A binder at this site has to satisfy opposite charges and bare hydrocarbon at once. The target, a DUF732 domain-containing protein from Mycolicibacterium rhodesiae, presented a largely helical surface with aspartates on one side, arginines on the other, and aliphatic and aromatic side chains in between.

Target sequence: MVALVAVTAAGTAHADVDPTSYYDDLRSWGDFQVDASNENYFLSLASIVCNMENAGISGSDIGDYIARRESLTNRQGSRIQLSASIYICTQLHPNLLAPGH

The starting binder was a nanobody (VHH) of 123 residues: QVQLQESGGGLVQAGSSLRLACAATGSFVSIQLMGWYRQAPGKQRGMVAIIYRNGKTKYADSVKGRFTISRDNAKNTVYLQMNSLKPEDTATYYCHALIVFRSGDRDYAESYWGQGTQVTVSS

Numbering is sequential along each chain, rather than by an antibody scheme. All structures and outcomes here were computed, and none was tested experimentally.

In the starting model, the binder's CDR2 faced target D18, S21 and D25, while CDR3 ran along target N74, R75 and R79. Binder Q32, Y52, L98 and V100 covered the nonpolar patch around target L82 and I86. Each mutant carried a single binder mutation and was compared with the parent, the best design up to that point.

## K56N

In silico, K56N left affinity about where it was, and was not kept. In CDR2, the lysine had formed a salt bridge with target D18 and a hydrogen bond to target S21. The shorter, neutral asparagine held only the hydrogen bond, suggesting that the lysine's charge pairing contributed little.

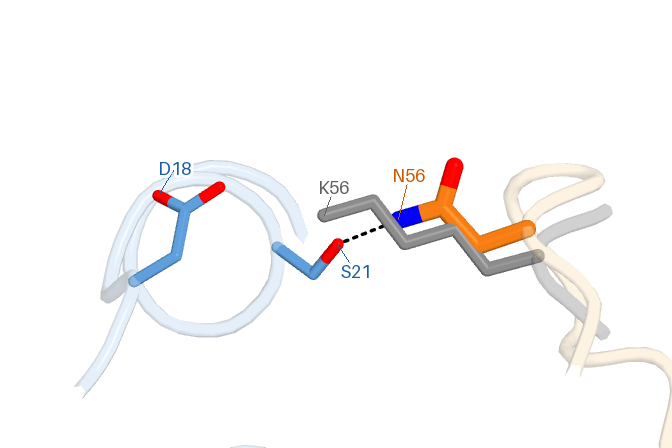
K56N near target D18 and S21, with the old side chain in gray, the new one in orange and target residues in blue. These views use one predicted model apiece and draw its polar contacts as dashes; only those that persist from model to model count as bonds in the text.

## D107F

The binder bearing D107F was predicted to engage the target about as tightly as the parent, which stayed in place. This CDR3 aspartate had paired with target R75 and R79, whereas phenylalanine only grazed target S78 and L82. The pose shifted and binder Y108 settled against target G59 and S60, perhaps offsetting the lost salt bridges.

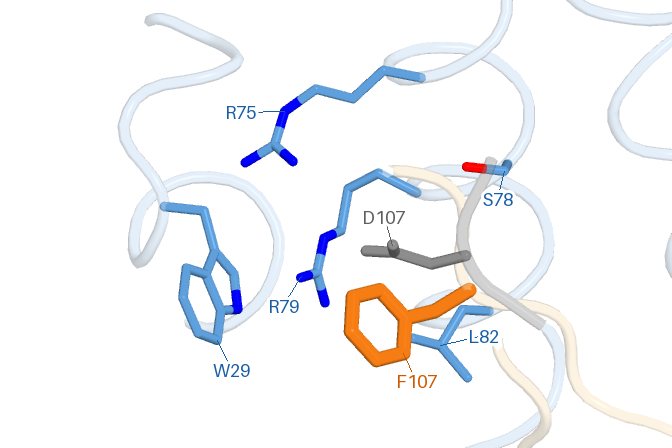
D107F with target W29, R75, S78, R79 and L82.

## D105S

The D105S mutant was dropped for weaker predicted binding. In CDR3, D105 had packed against and hydrogen-bonded to target N74, while its backbone bonded to that of target R75. Serine retained only a faint touch on target R75, and the pose moved. The small side chain may have left this stretch of loop less well seated.

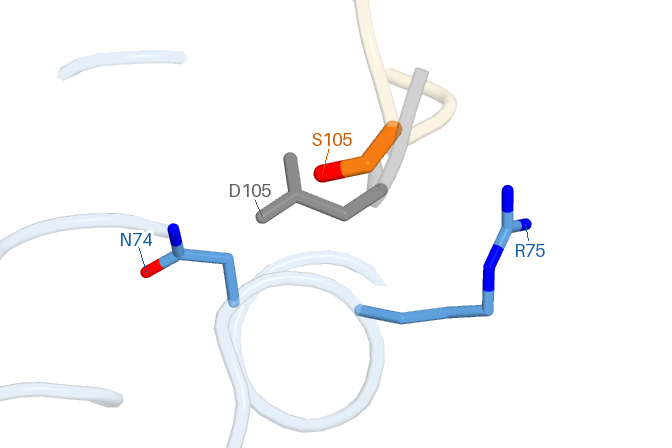
D105S beside target N74 and R75.

## K56R

K56R raised the computed affinity, and this mutant became the parent. Arginine gave up the lysine's hydrogen bond to target S21, but kept the salt bridge to target D18 and also packed against that loop residue. Its broad, flat guanidinium group probably suited the aspartate better. The pose also shifted, adding hydrogen bonds from binder S111 and W113 to the backbone of target L96 and L97, so the gain may not have been purely local.

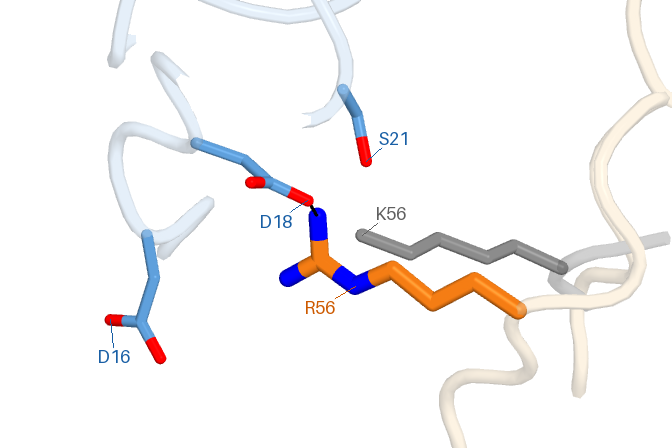
K56R among target D16, D18 and S21.

## V100W

With V100W, the modelled binder held the target far less tightly than the parent did, and the mutation was discarded. Both side chains at this CDR3 position lay against target W29 and L82. With tryptophan, however, the pose shifted, and binder Q32, R53 and R102 lost contacts with target W29, S28 and R75, respectively. The indole was probably too bulky to fit without displacing its neighbours.

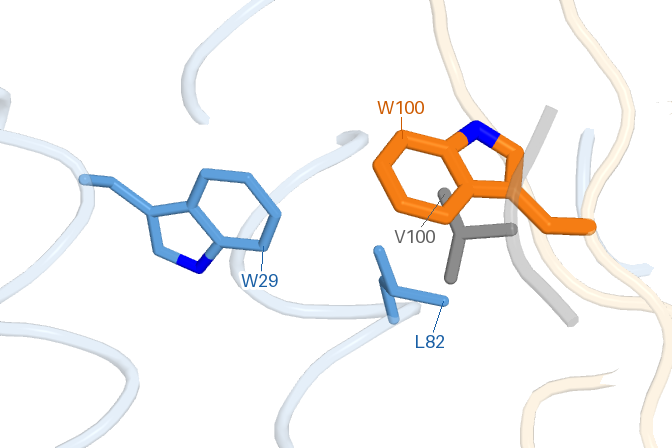
V100W against target W29 and L82.

## S30R

The S30R mutant was kept as the new parent, with stronger predicted binding. This CDR1 serine had hardly reached target W29. Arginine packed on that ring, formed a salt bridge with target D25 and hydrogen-bonded to target S28, its long stem and charged tip matching a helix face that is both aromatic and acidic. In the shifted pose it took over the polar contacts that binder R53 had made with those residues.

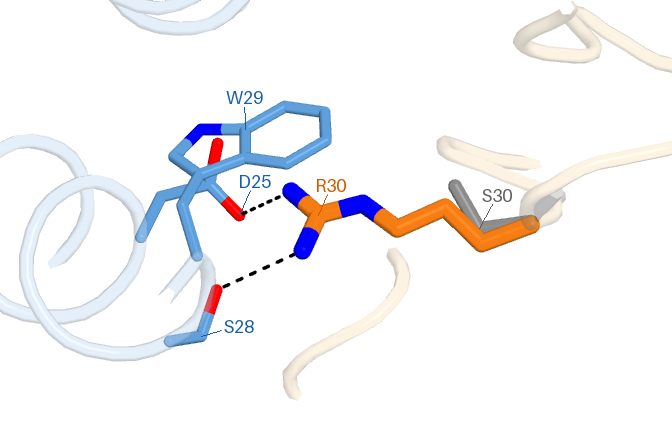
S30R with target D25, S28 and W29.

## L98A

In the calculations, L98A made no real difference to affinity and was not adopted. The CDR3 leucine had only skimmed target I86 in this parent, and alanine made no lasting contact. Apparently there was little packing to lose.

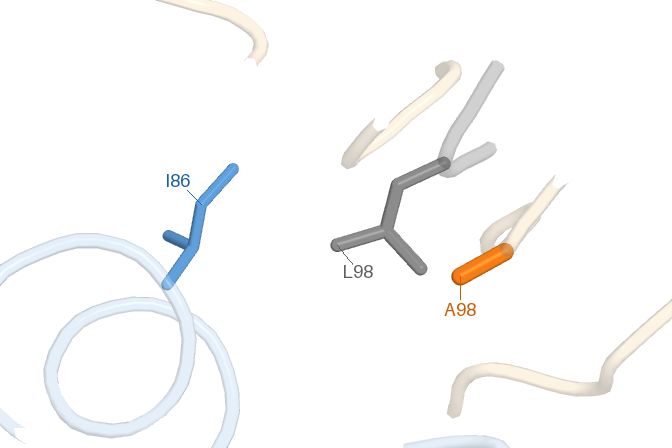
L98A near target I86.

## D105L

The binder carrying D105L was expected to bind about as tightly as the parent, and was set aside. Leucine lost the aspartate's contacts with target N74 but preserved the backbone hydrogen bond to target R75. Serine had lost that bond and fared worse, albeit in an earlier parent. Together, these mutants suggested that the backbone's position mattered more than the carboxylate.

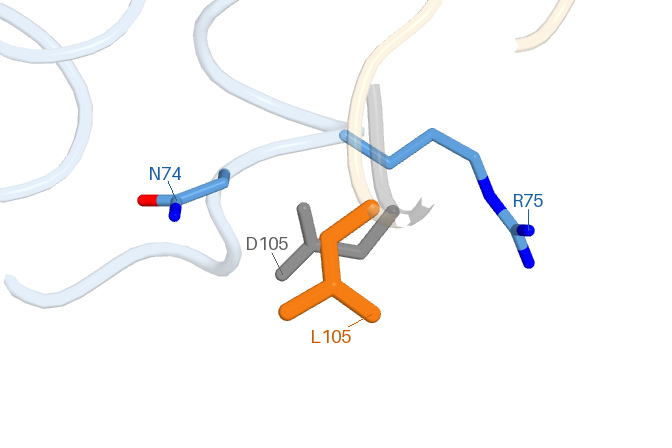
D105L beside target N74 and R75.

## R30Y

The R30Y mutant bound less well in the model and was dropped. Tyrosine still packed on target W29, but replaced neither the salt bridge to target D25 nor the hydrogen bond to target S28. The pose shifted, and binder V100 came away from target W29 and L82. Ring packing alone seemed a poor substitute for arginine's combination of contacts.

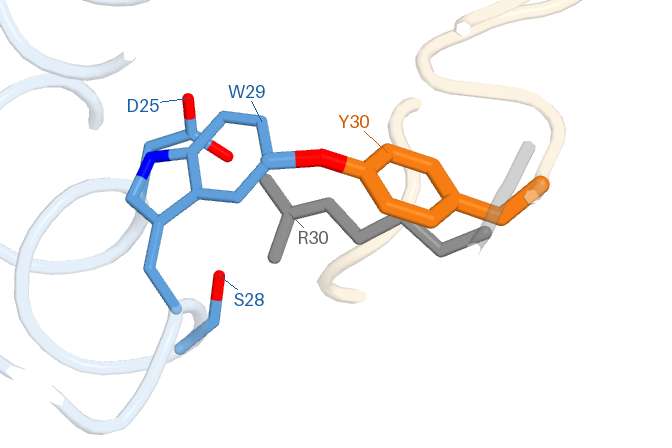
R30Y with target D25, S28 and W29.

## N54D

In silico, N54D lowered affinity, so the parent was retained. The CDR2 asparagine had hydrogen-bonded to target S21, while aspartate found no stable partner. The binder shifted, and its R30 lost hold of target D25, S28 and W29. Placing a negative charge near an already acidic surface plausibly pushed this side of the binder away.

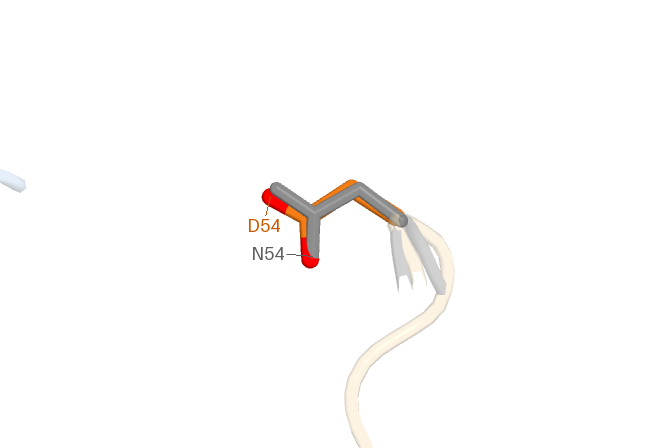
N54D, with the old binder overlaid on the new pose and no target residue near enough to draw.

## R56S

The binder with R56S was predicted to engage the target less tightly than the parent, and was rejected. Serine lost both the packing and the salt bridge with target D18, and in the shifted pose binder K58 also parted from target D16. Asparagine had matched lysine here while still reaching target S21, so the cost probably reflected more than charge: serine kept no steady hold on the target at all.

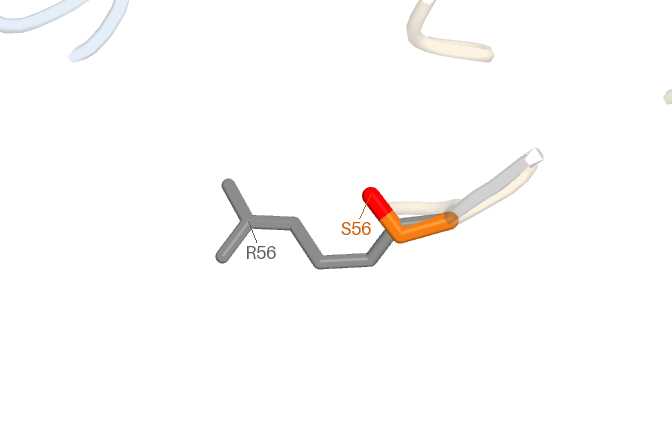
R56S, with the old binder superposed on the new pose and no target residue close enough to show.

## V100P

The V100P mutant brought neither gain nor loss in predicted binding and was not taken forward. Valine had packed on target W29 and L82, whereas proline only brushed the latter. A compact residue was apparently easier to accommodate than tryptophan. The binder adopted a different pose, though, so this did not show that valine's packing was dispensable in the parent.

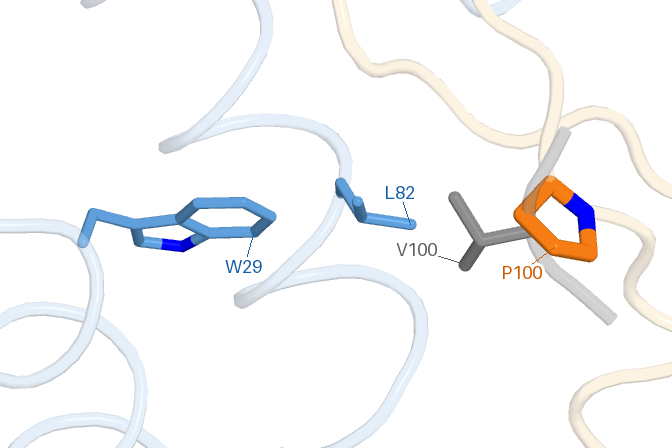
V100P near target W29 and L82.

## L33F

L33F left the computed affinity essentially unchanged and was not kept. The CDR1 leucine had made only marginal contact with target I86. Phenylalanine reached target L97, and binder L98 closed onto target I86, but this extra nonpolar packing brought no evident benefit.

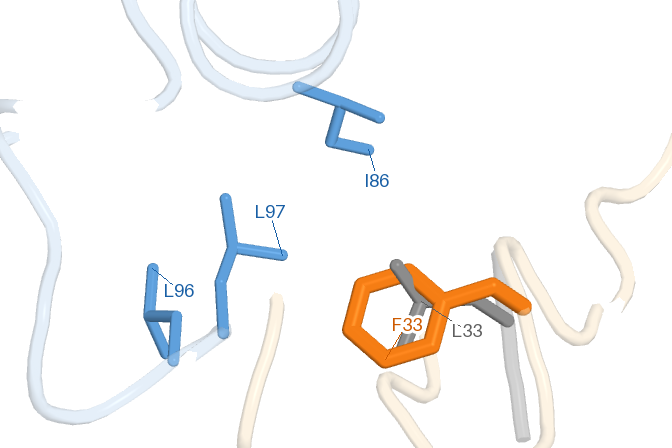
L33F among target I86, L96 and L97.

## Q32V

Bearing Q32V, the modelled binder held the target about as tightly as the parent, which was retained. Valine packed on target I86 just as this CDR1 glutamine had. The contact therefore seemed to need some side-chain carbon but not the amide.

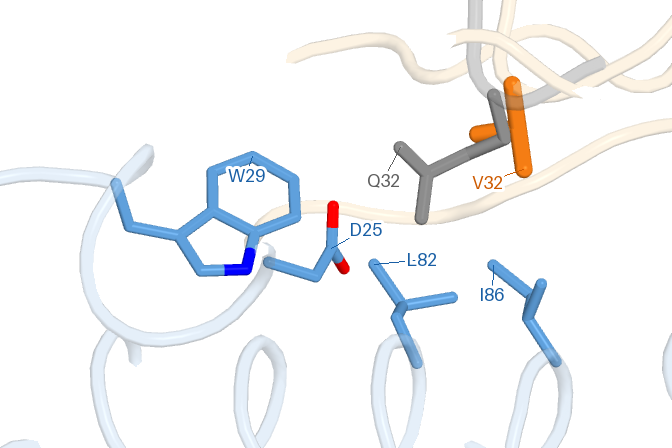
Q32V with target D25, W29, L82 and I86.

## S111T

The S111T mutant was level with the parent in predicted binding and was passed over. This CDR3 serine had no persistent target contact in the parent. Threonine, a methyl group larger, just grazed target L96 and H101, probably too lightly to matter.

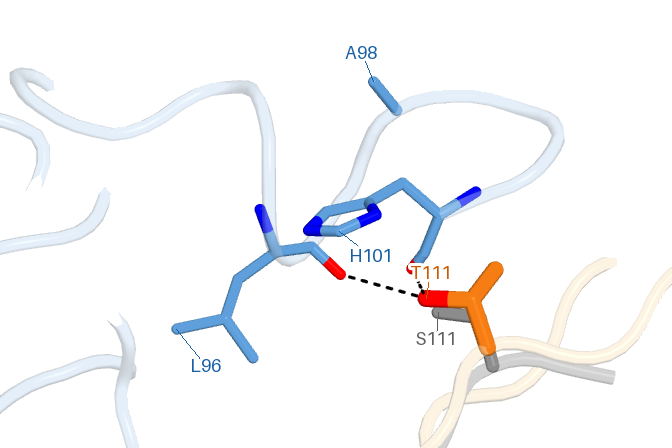
S111T near target L96, A98 and H101.

## Q32L

By calculation, Q32L did not appreciably alter affinity, and the parent stood. Leucine kept the glutamine's packing on target I86 and extended it to target L82, but binder R30 lost its salt bridge with target D25. These changes may have cancelled, or each may have been minor.

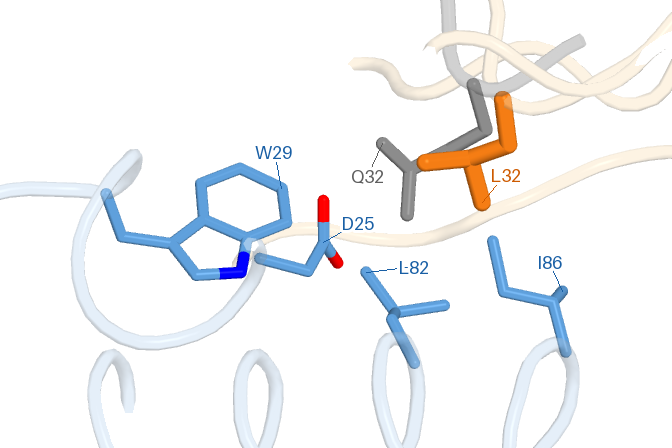
Q32L with target D25, W29, L82 and I86.

## R53F

The R53F binder was predicted to engage the target about as well as the parent, and was not adopted. Since S30R, this CDR2 arginine had only skirted target D25 and Y87, and phenylalanine sat just as loosely by target D25 and S28. With binder R30 supplying the salt bridge, the charge at position 53 appeared redundant.

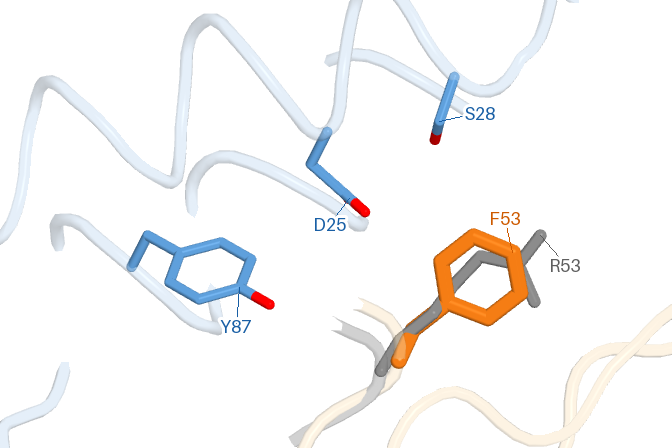
R53F near target D25, S28 and Y87.

## R30F

The R30F mutant was dropped, its predicted binding weaker than the parent's. Like tyrosine, phenylalanine kept the packing on target W29 and lost the polar contacts with target D25 and S28. Binder Q32 picked up a hydrogen bond to target D25, and binder V100 left target L82. The agreement between the aromatic mutants supported a role for arginine's polar tip.

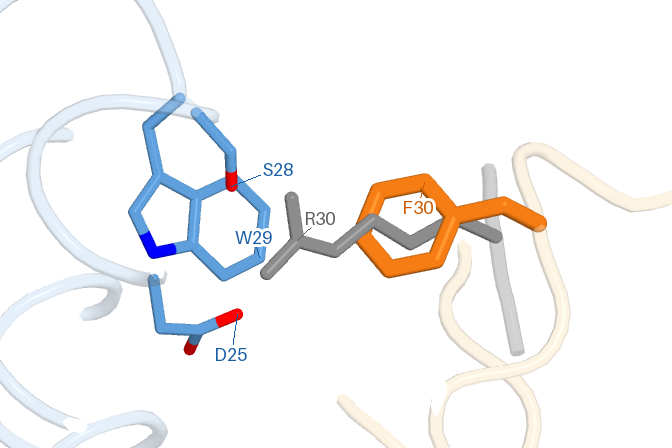
R30F with target D25, S28 and W29.

## L33R

In silico, L33R had about the same affinity as the parent and was not carried forward. Where leucine had scarcely met target I86, arginine hydrogen-bonded to the backbone of target S85, I86 and C89 and packed on target T90. These contacts belonged to a different pose, so they could not be counted as additions to the parent's interface.

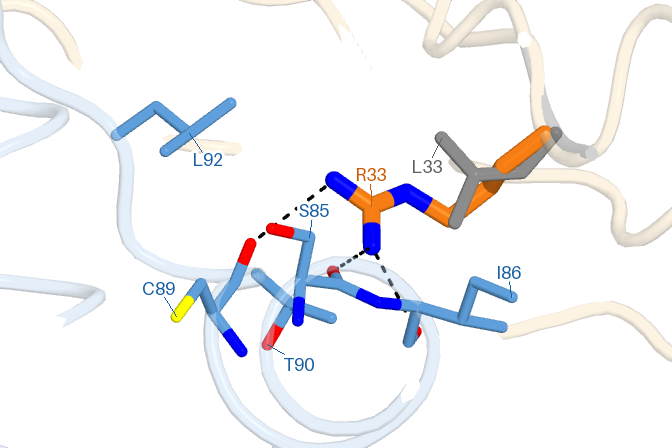
L33R with target S85, I86, C89, T90 and L92, the old binder overlaid on the new pose.

## The resulting design

The best design combined K56R and S30R: QVQLQESGGGLVQAGSSLRLACAATGSFVRIQLMGWYRQAPGKQRGMVAIIYRNGRTKYADSVKGRFTISRDNAKNTVYLQMNSLKPEDTATYYCHALIVFRSGDRDYAESYWGQGTQVTVSS

It was predicted to bind far better than the starting nanobody, although its modelled interface was only moderately confident.

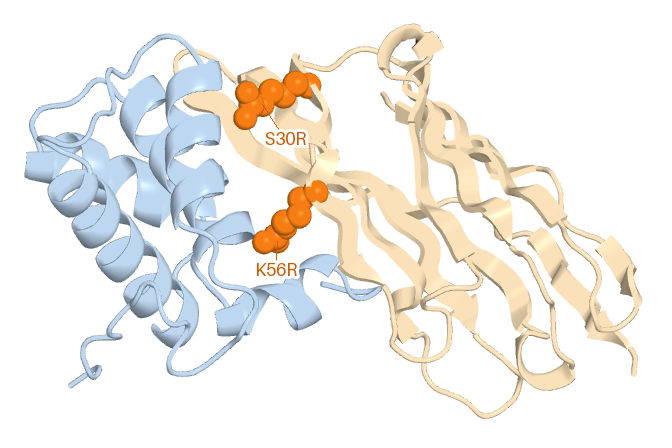
The final complex, with the target in pale blue, the binder in pale orange and side chains that differ from the start as orange spheres.

## What the target wants from a binder

The predictions favored long, positively charged side chains facing the target's acidic side. Arginine at binder position 30 served target D25, S28 and W29 together, and arginine at 56 both packed on and paired with target D18. Between them, neutral N54 hydrogen-bonded to target S21. Binder K58 also paired with target D16, but was never mutated.

Over the nonpolar patch, the models favored a compact residue such as valine at binder position 100, against target W29 and L82. Glutamine, valine and leucine at 32 all served for target I86. Along the target's basic side, CDR3 seemed to need the backbone bond from position 105 to target R75 more than any individual negative charge. Binder positions 33, 53, 98 and 111 tolerated the mutations tried without predicted gain.

The changes to avoid, on these predictions, were tryptophan at binder position 100 above all, then tyrosine or phenylalanine in place of R30, aspartate at 54, and serine at 56 or 105.